The target was a YkgJ family cysteine cluster protein from Desulfobotulus, or possibly one domain of it. Its binding site was a largely helical surface on which nonpolar side chains lay among charged ones.

Target sequence: MPEDLFVNYRALVKRVDERLEEIRMQAGSHMVCSKGCDACCRHISVFAVEAFAMAKAMAALGEDEKASIRMRAEKAGPEDPCPLLNDGLCGLYEARPIICRTHGYPLLIQEEEEAFLDCCPLNFSGGLEKALPMSIALEPLNRMLVAVQGMFVKESGMEGVPERMTIAEVLLLSDIF

The starting design was a 71-residue helical minibinder: DKEDDVDPDAIQMIARFAATLFKNGGDEEDFAEVEQLIKYYYALFGDSPEDLQAALDFYRSLVEKYFKARQ

Predicted starting complex, target first:
Amino acid sequence: MPEDLFVNYRALVKRVDERLEEIRMQAGSHMVCSKGCDACCRHISVFAVEAFAMAKAMAALGEDEKASIRMRAEKAGPEDPCPLLNDGLCGLYEARPIICRTHGYPLLIQEEEEAFLDCCPLNFSGGLEKALPMSIALEPLNRMLVAVQGMFVKESGMEGVPERMTIAEVLLLSDIF
Amino acid sequence: DKEDDVDPDAIQMIARFAATLFKNGGDEEDFAEVEQLIKYYYALFGDSPEDLQAALDFYRSLVEKYFKARQ
Repeated sequence: MPEDLFVNYRALVKRVDERLEEIRMQAGSHMVCSKGCDACCRHISVFAVEAFAMAKAMAALGEDEKASIRMRAEKAGPEDPCPLLNDGLCGLYEARPIICRTHGYPLLIQEEEEAFLDCCPLNFSGGLEKALPMSIALEPLNRMLVAVQGMFVKESGMEGVPERMTIAEVLLLSDIF
Repeated sequence: DKEDDVDPDAIQMIARFAATLFKNGGDEEDFAEVEQLIKYYYALFGDSPEDLQAALDFYRSLVEKYFKARQ
């Protein structure tokens, strides 16, 4: 995969991570998310652009680690833990898709004419009354990611690229990378 | 048509979105959709209405040049 196909995705991830760091600094002890917390890790589907970025990161792992991840991916169904988890640690932590980075943070959700905050219960355990300025607006984030995905597909020239792939599907495609 | 007041990351992202549409023959509805994405970007990450307006002005200048070049 040419490196420039990921420029927009990397820019979005970088900006999201910067916002998440701002939130962590403002929230202090209200945010407990860290590498090693697996409370929200589920076997999910990700956009193709996220999948290919993860596959690229997978290719850089040592052969024993790749083999271990592939064995878990081959056995992983939709109700099983994420196949990247090993002893509570994500095998591709630095290459996490957007949802894995943001899911624990206060998300501002607009449904119809209502707005509310949703957050991992381990965070802001005293209540969400002051979390609004420390939130991420979900719909704008999803719209940005959909746009980045669309540009990735257009610029790649690939046909038949599924919009989304499960983590297991991604990890088994990385045989070639 | 100065980029002085626009976040460098926003400038780069806007330019890539526009370039993709320029390359693929985007129409006015495509460019209007990107304009909405700029508003979403600043809803997520921006600090001020002035920054949003500068980004919109920058983007609109790119689109104007694109359509002028096609005529």

The site joined two stretches of the target, roughly V7 to R19 and I136 to E155. The binder's first helix laid M13, R16, F17 and T20 against it, and its second helix contributed L37, Y40, Y41, L44 and F45. Every structure and binding outcome described here was computed, and none was measured. Each new design was made from, and compared with, the best so far, called the reference. All substitutions were in the binder.

For the binder carrying G46K, association with the target was predicted to be strongly favored over the starting design. Position 46 lay in the loop after the second helix, and neither glycine nor lysine made steady contact with the target. Elsewhere, binder T20 gained packing against target E155 and binder L21 against target M151, while binder M13 lost it against target A11. Glycine allows a backbone unusual freedom, so replacing it may have steadied the loop. This design became the reference.

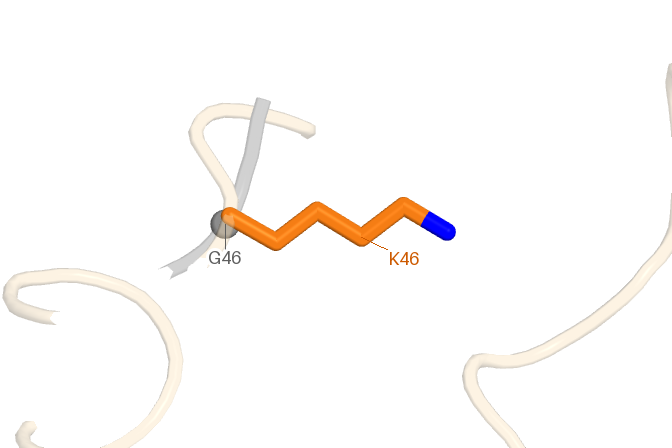
Close-up of G46K, with the old side chain gray and the new one orange; target residues, blue in these close-ups, are too distant to appear here. Here and below, any dashes link polar atoms that lie close in one sampled model; only those that persist from model to model count as bonds in the text.

The predicted affinity of the D9E and L37I variant, set against the reference, came out ahead. In the first helix, D9 had formed a salt bridge with target R15 but also sat near the like charge of target E18. The longer glutamate paired with target K14 instead and avoided that close approach. In the second helix, isoleucine kept the leucine's packing on target M144 and A147 and also reached R143. Either substitution could have helped, and both were carried forward with G46K in the new reference.

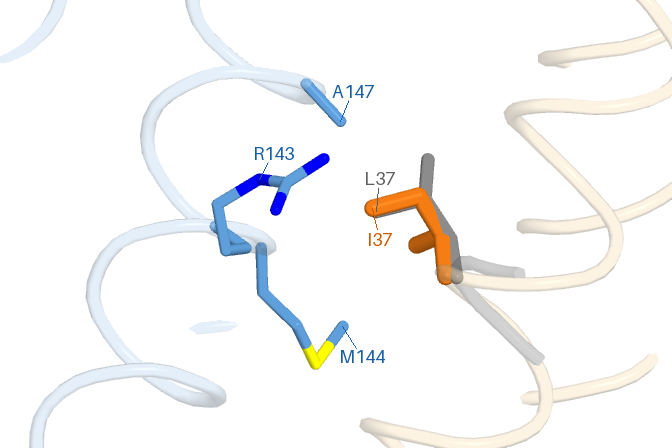
Close-up of L37I with target R143, M144 and A147.

With F17I and E33R, the complex was predicted to form much less readily. The ring of F17, in the first helix, had spanned target N8, A147, V148 and M151, whereas isoleucine reached only M151. In the second helix, E33 had grazed target R143, and its replacement made no steady contact. Lost nonpolar packing and a positive charge introduced near a target arginine were both plausible costs, but their shares could not be separated.

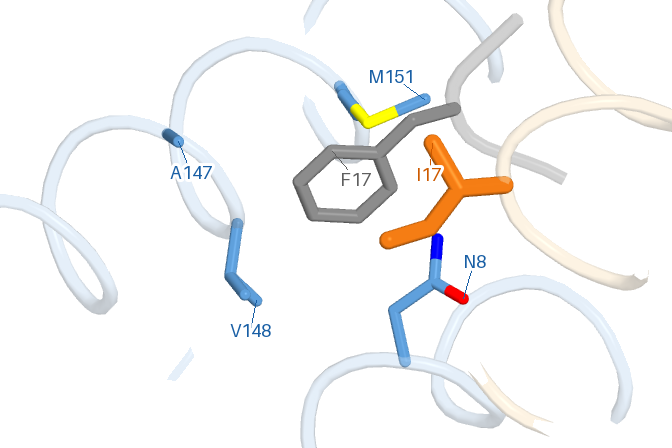
Close-up of F17I with target N8, A147, V148 and M151.

Once K46L was made, the predicted interaction was preserved at about the level of the reference. The leucine only brushed target R15. Binder E9 gained a salt bridge with that arginine, and binder F45 lost its backbone hydrogen bond to it. Since an uncharged residue served about as well as lysine, the earlier gain probably owed more to removing glycine than to adding charge. The reference kept K46.

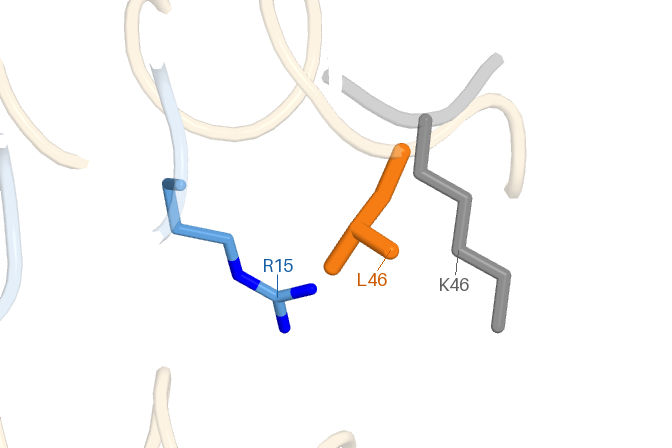
Close-up of K46L with target R15.

For the binder carrying K23E and Y42F, predicted association was disfavored relative to the reference. One substitution reversed a charge in the first helix, and the other removed a hydroxyl group in the second. Neither position held a steady contact with the target before or after, so the contacts did not explain the decline.

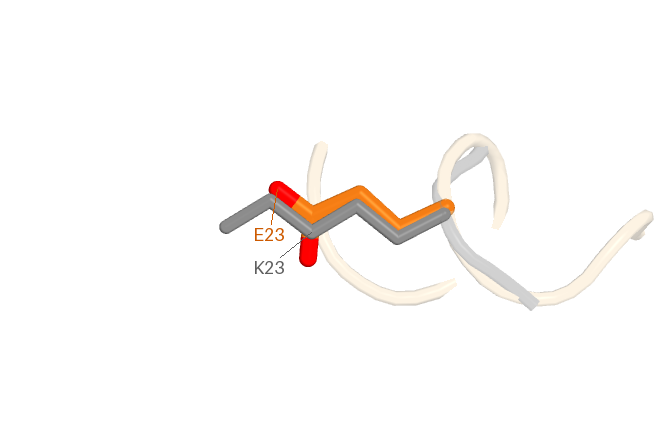
Close-up of K23E, with no target residue near enough to be drawn.

The computed affinity of the A10D and F17V variant came out behind that of the reference. Position 10, in the first helix, made no steady contact as either residue. Valine, like isoleucine before it, retained only target M151 from the patch that phenylalanine had covered. Binder T20 exchanged its hydrogen bond to target E155 for one to N8, and binder E9 switched from target K14 to R15. The smaller side chain at 17 may have let the helix settle differently, although A10D could also have contributed.

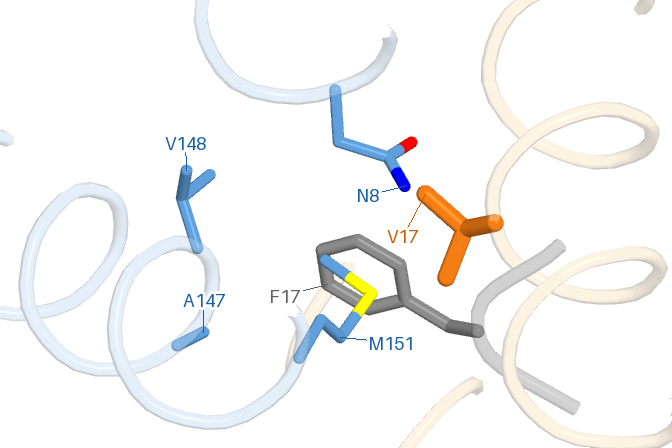
Close-up of F17V with target N8, A147, V148 and M151.

When F17V was combined with T20Y, the complex was expected to form far less readily. Valine again touched only target M151. One turn along the helix, T20 had packed on target M151, K154 and E155 and hydrogen-bonded to E155. Tyrosine kept the packing on K154 and E155 but lost the rest, and binder L21 came away from target M151 and K154. Moving the aromatic ring along the helix thus did not restore the packing around the methionine.

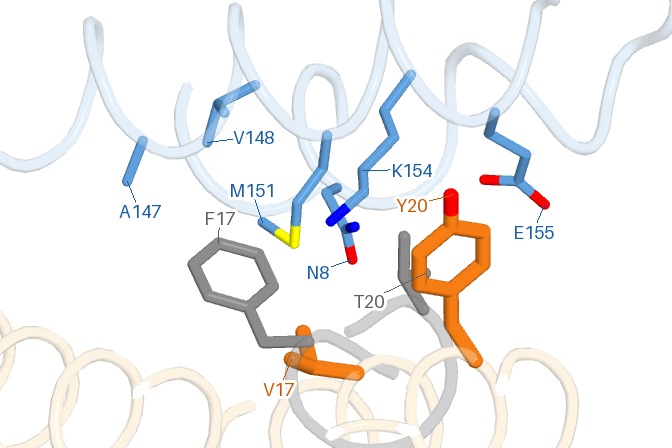
Close-up of T20Y and F17V with target N8, A147, V148, M151, K154 and E155.

Once D47G was made, the modelled interaction was severely undermined. This loop position had no steady target contact in either form. However, binder L44 lost its packing on target P140 and M144, and binder K46 came close to the like charge of target R19. A glycine here may have loosened the end of the second helix, consistent with the benefit of replacing the glycine next door. Loss of the aspartate's charge could also have mattered.

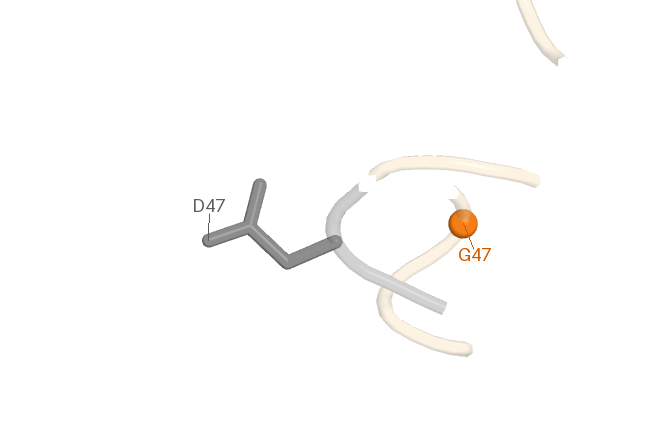
Close-up of D47G, which has no target residue within drawing range.

For the binder carrying K23E alone, association was predicted to be disfavored relative to the reference. The charge reversal was therefore sufficient for a decline without Y42F. Again neither side chain made steady contact with the target. Longer-range electrostatics or an effect on the binder's own helix might have been responsible, but the contacts offered no answer.

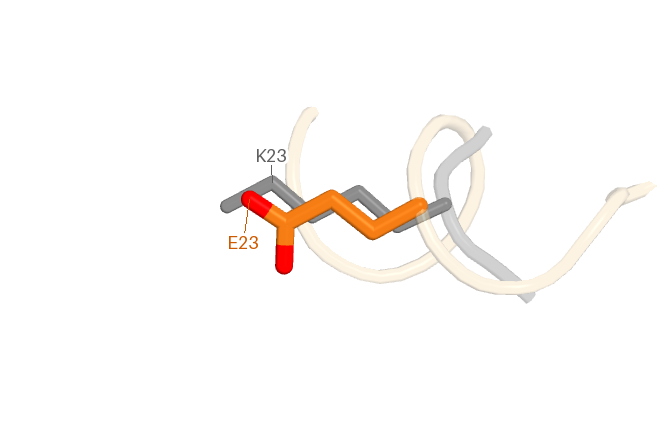
Close-up of K23E as a single substitution, with no target residue close enough to show.

The predicted affinity of the E9D and N24D variant came out far behind. Shortening residue 9 removed its salt bridge with target K14, and residue 24, farther along the first helix, lost its light touch on target K154. Binder T20 and L21 also left K154, and binder F17 left target A147. Aspartate may have been too short to reach K14, but the accompanying N24D prevented assigning the loss to that alone.

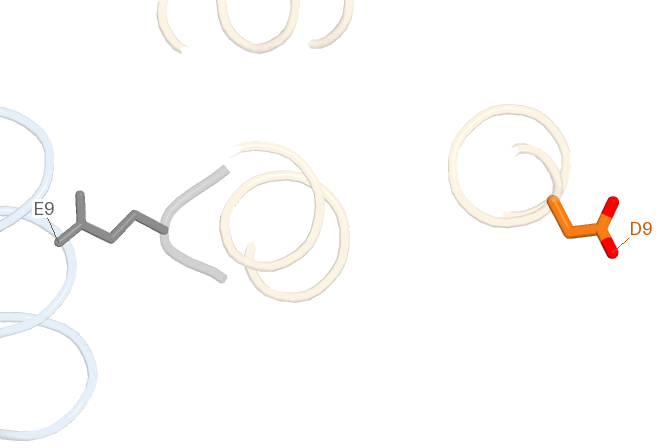
Close-up of E9D, with the old binder laid onto the new pose and no target residue near enough to be drawn.

With F17V and R70N, the complex was predicted to form less readily. Position 70, in the third helix, had no steady contact before or after. Valine once more gave up target N8, A147 and V148, and the salt bridge from binder E9 to target K14 disappeared. Position 17 was never changed alone, but the same lost packing in each poorer design that shrank it suggested that the broad ring suited this patch.

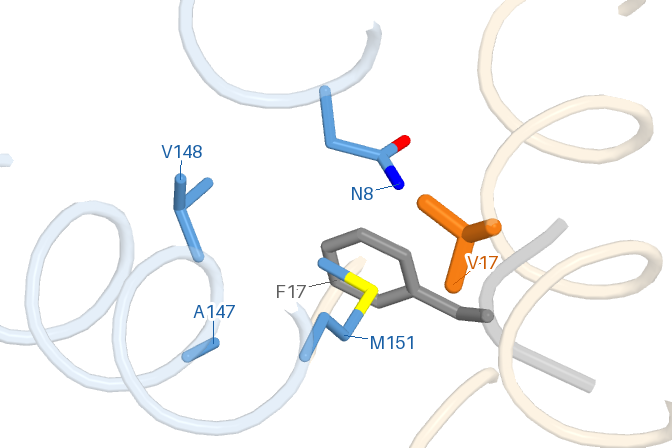
Close-up of F17V, from the design that also carried R70N, with target N8, A147, V148 and M151.

Once L21W was made, the predicted interaction was greatly weakened. Tryptophan packed on the same target residues as leucine had in the first helix, M151 and K154. Meanwhile, binder T20 lost its hydrogen bond to target E155, and binder I37 lost contact with target R143. The bulky indole apparently gained no new partner and may have disturbed the seating of other side chains.

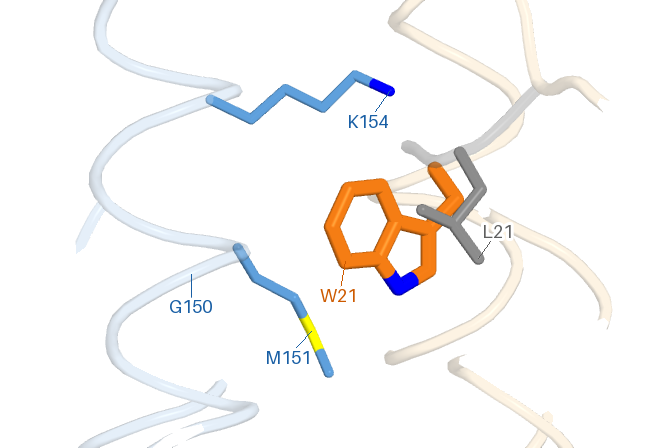
Close-up of L21W with target G150, M151 and K154.

For the binder carrying A10D alone, predicted association was strongly disfavored. Where alanine had made no steady contact, aspartate formed a salt bridge with target R15. Yet binder F45 lost its backbone hydrogen bond to that arginine, binder K46 came near its positive charge, and binder L21 left target K154. The new pairing may have drawn R15 out of a better arrangement, and aspartate also suits a helix less well than alanine. The decline was larger than with A10D and F17V together, so these effects did not simply add.

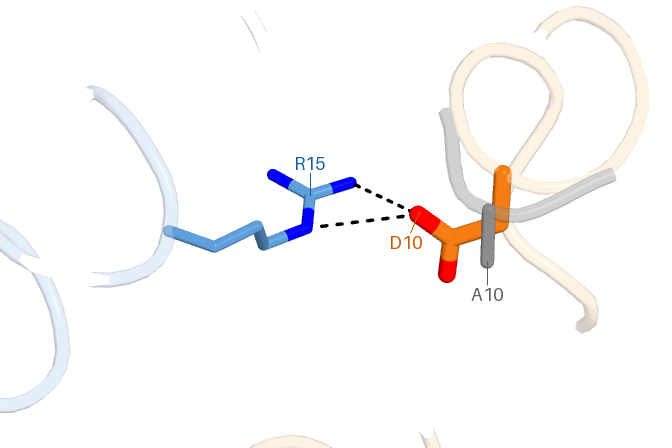
Close-up of A10D with target R15.

The computed affinity of the T20Y variant, set against the reference, came out behind. With F17 retained, tyrosine packed on target M151 and K154 but lost both the packing and the hydrogen bond to E155. As in the earlier T20Y design, binder L21 lost target M151 and K154, and binder I37 lost target R143. Threonine's compact shape probably placed its hydroxyl within reach of the glutamate while leaving room for the neighboring leucine.

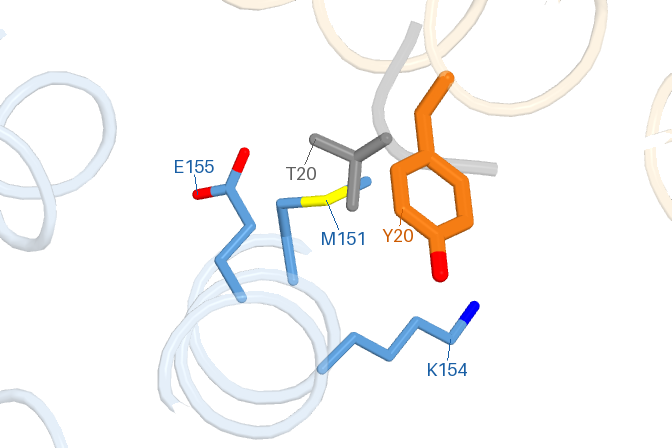
Close-up of T20Y with target M151, K154 and E155.

With M13F and E64V, the complex was expected to form much less readily. M13 had packed on target A11, whereas phenylalanine made no steady contact and the binder shifted its pose. Binder E9 lost target K14, and binder R16 lost target V7 and N8. A rigid ring may have fitted poorly where a flexible methionine had lain. Position 64, in the third helix, made no steady contact as either residue, but an indirect effect of E64V could not be excluded.

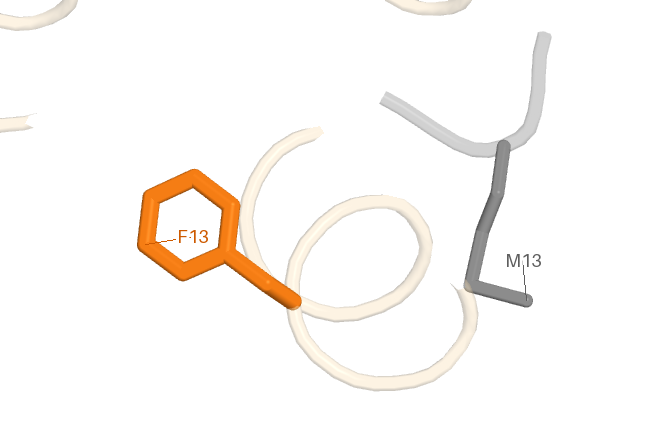
Close-up of M13F, with the old binder laid onto the new pose and no target residue close enough to appear.

Once E33A was made, the predicted interaction was severely undermined, and no reliable binding pose emerged. The glutamate had made only marginal contact with target R143, too little to explain so large an effect. Its negative charge may have complemented that arginine or supported the binder's own fold. Either reading also fitted the poor result of the design containing E33R.

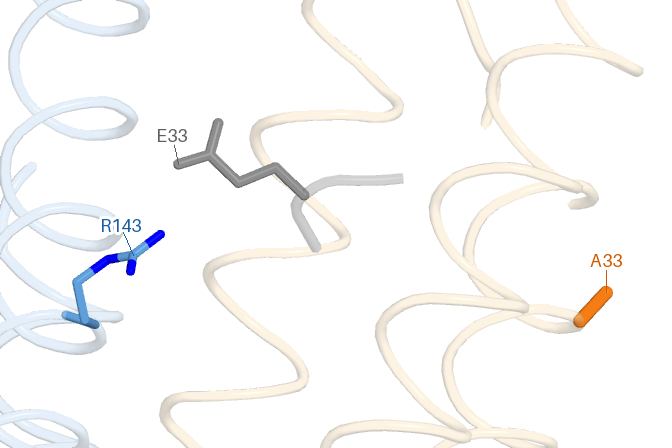
Close-up of E33A with target R143, the variant being laid onto the earlier design's pose.

For the binder carrying F45T, association was predicted to be strongly disfavored. At the end of the second helix, F45 had packed on target L12, R15, V16 and R19. Threonine hydrogen-bonded to R15 and touched R15, E18 and R19, but no longer reached the nonpolar L12 and V16. New salt bridges from binder R16 to target D4 and E155 did not rescue the design. The ring's likely value was in covering nonpolar surface that a small polar side chain left exposed.

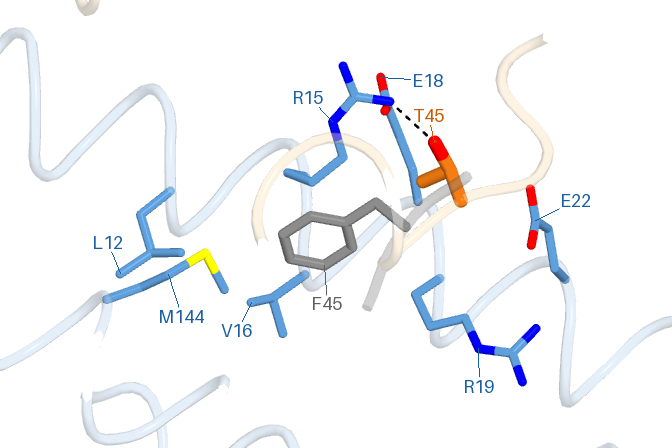
Close-up of F45T with target L12, R15, V16, E18, R19, E22 and M144.

The predicted affinity of the E9Y variant came out far behind that of the reference. Tyrosine packed on target K14, R15 and E18 and hydrogen-bonded to K14 and E18, but it could not reproduce the glutamate's salt bridge with K14. On this charged patch, a complementary charge seemed to be worth more than broader contact from a neutral ring.

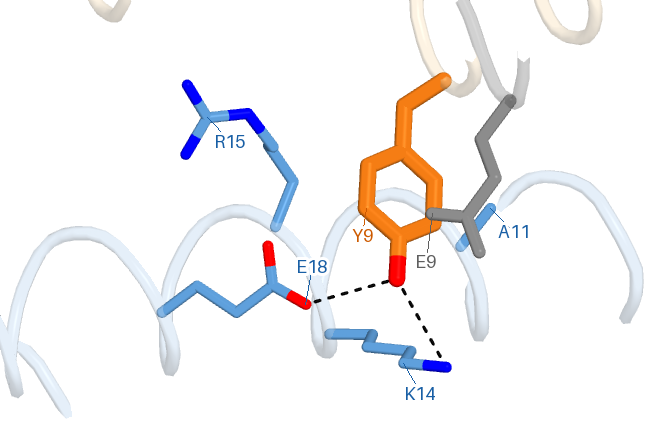
Close-up of E9Y with target A11, K14, R15 and E18.

The best design overall carried D9E, L37I and G46K. It was predicted to bind far better than the starting design, with a confidently modelled interface.

Final sequence: DKEDDVDPEAIQMIARFAATLFKNGGDEEDFAEVEQIIKYYYALFKDSPEDLQAALDFYRSLVEKYFKARQ

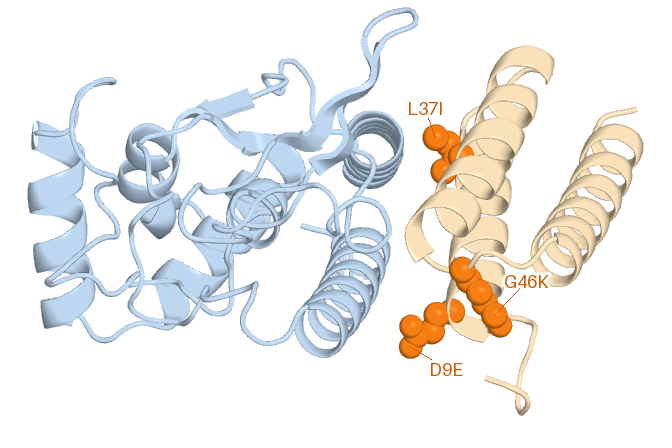
The whole final complex, with the target pale blue, the binder pale orange and the side chains that differ from the start as orange spheres.

Taken together, the predictions favored a binder that covered this target's nonpolar patches with phenylalanines, F17 over target A147, V148 and M151, and F45 over target L12 and V16. Between them, binder I37, Y40, Y41 and L44 packed along the target stretch from P140 to A147, although none of these was varied alone. Beside F17, the predictions preferred modest side chains to aromatic ones: a small hydrogen-bonding threonine at 20 for target E155, leucine at 21 for target M151 and K154, and, less certainly, flexible methionine at 13 for target A11.

At the polar rim, they favored glutamate at binder position 9 to pair with target K14, and glutamate at 33 near target R143. Target R15 was already engaged by binder D7, Y41 and the F45 backbone, and binder R16 hydrogen-bonded to target N8. Away from direct contact, the models favored keeping binder A10, K23 and D47, with either lysine or leucine at 46. The changes they argued against were glycine in that loop, smaller replacements for the two phenylalanines, extra bulk at 20 or 21, and new polar contacts gained at the expense of existing ones.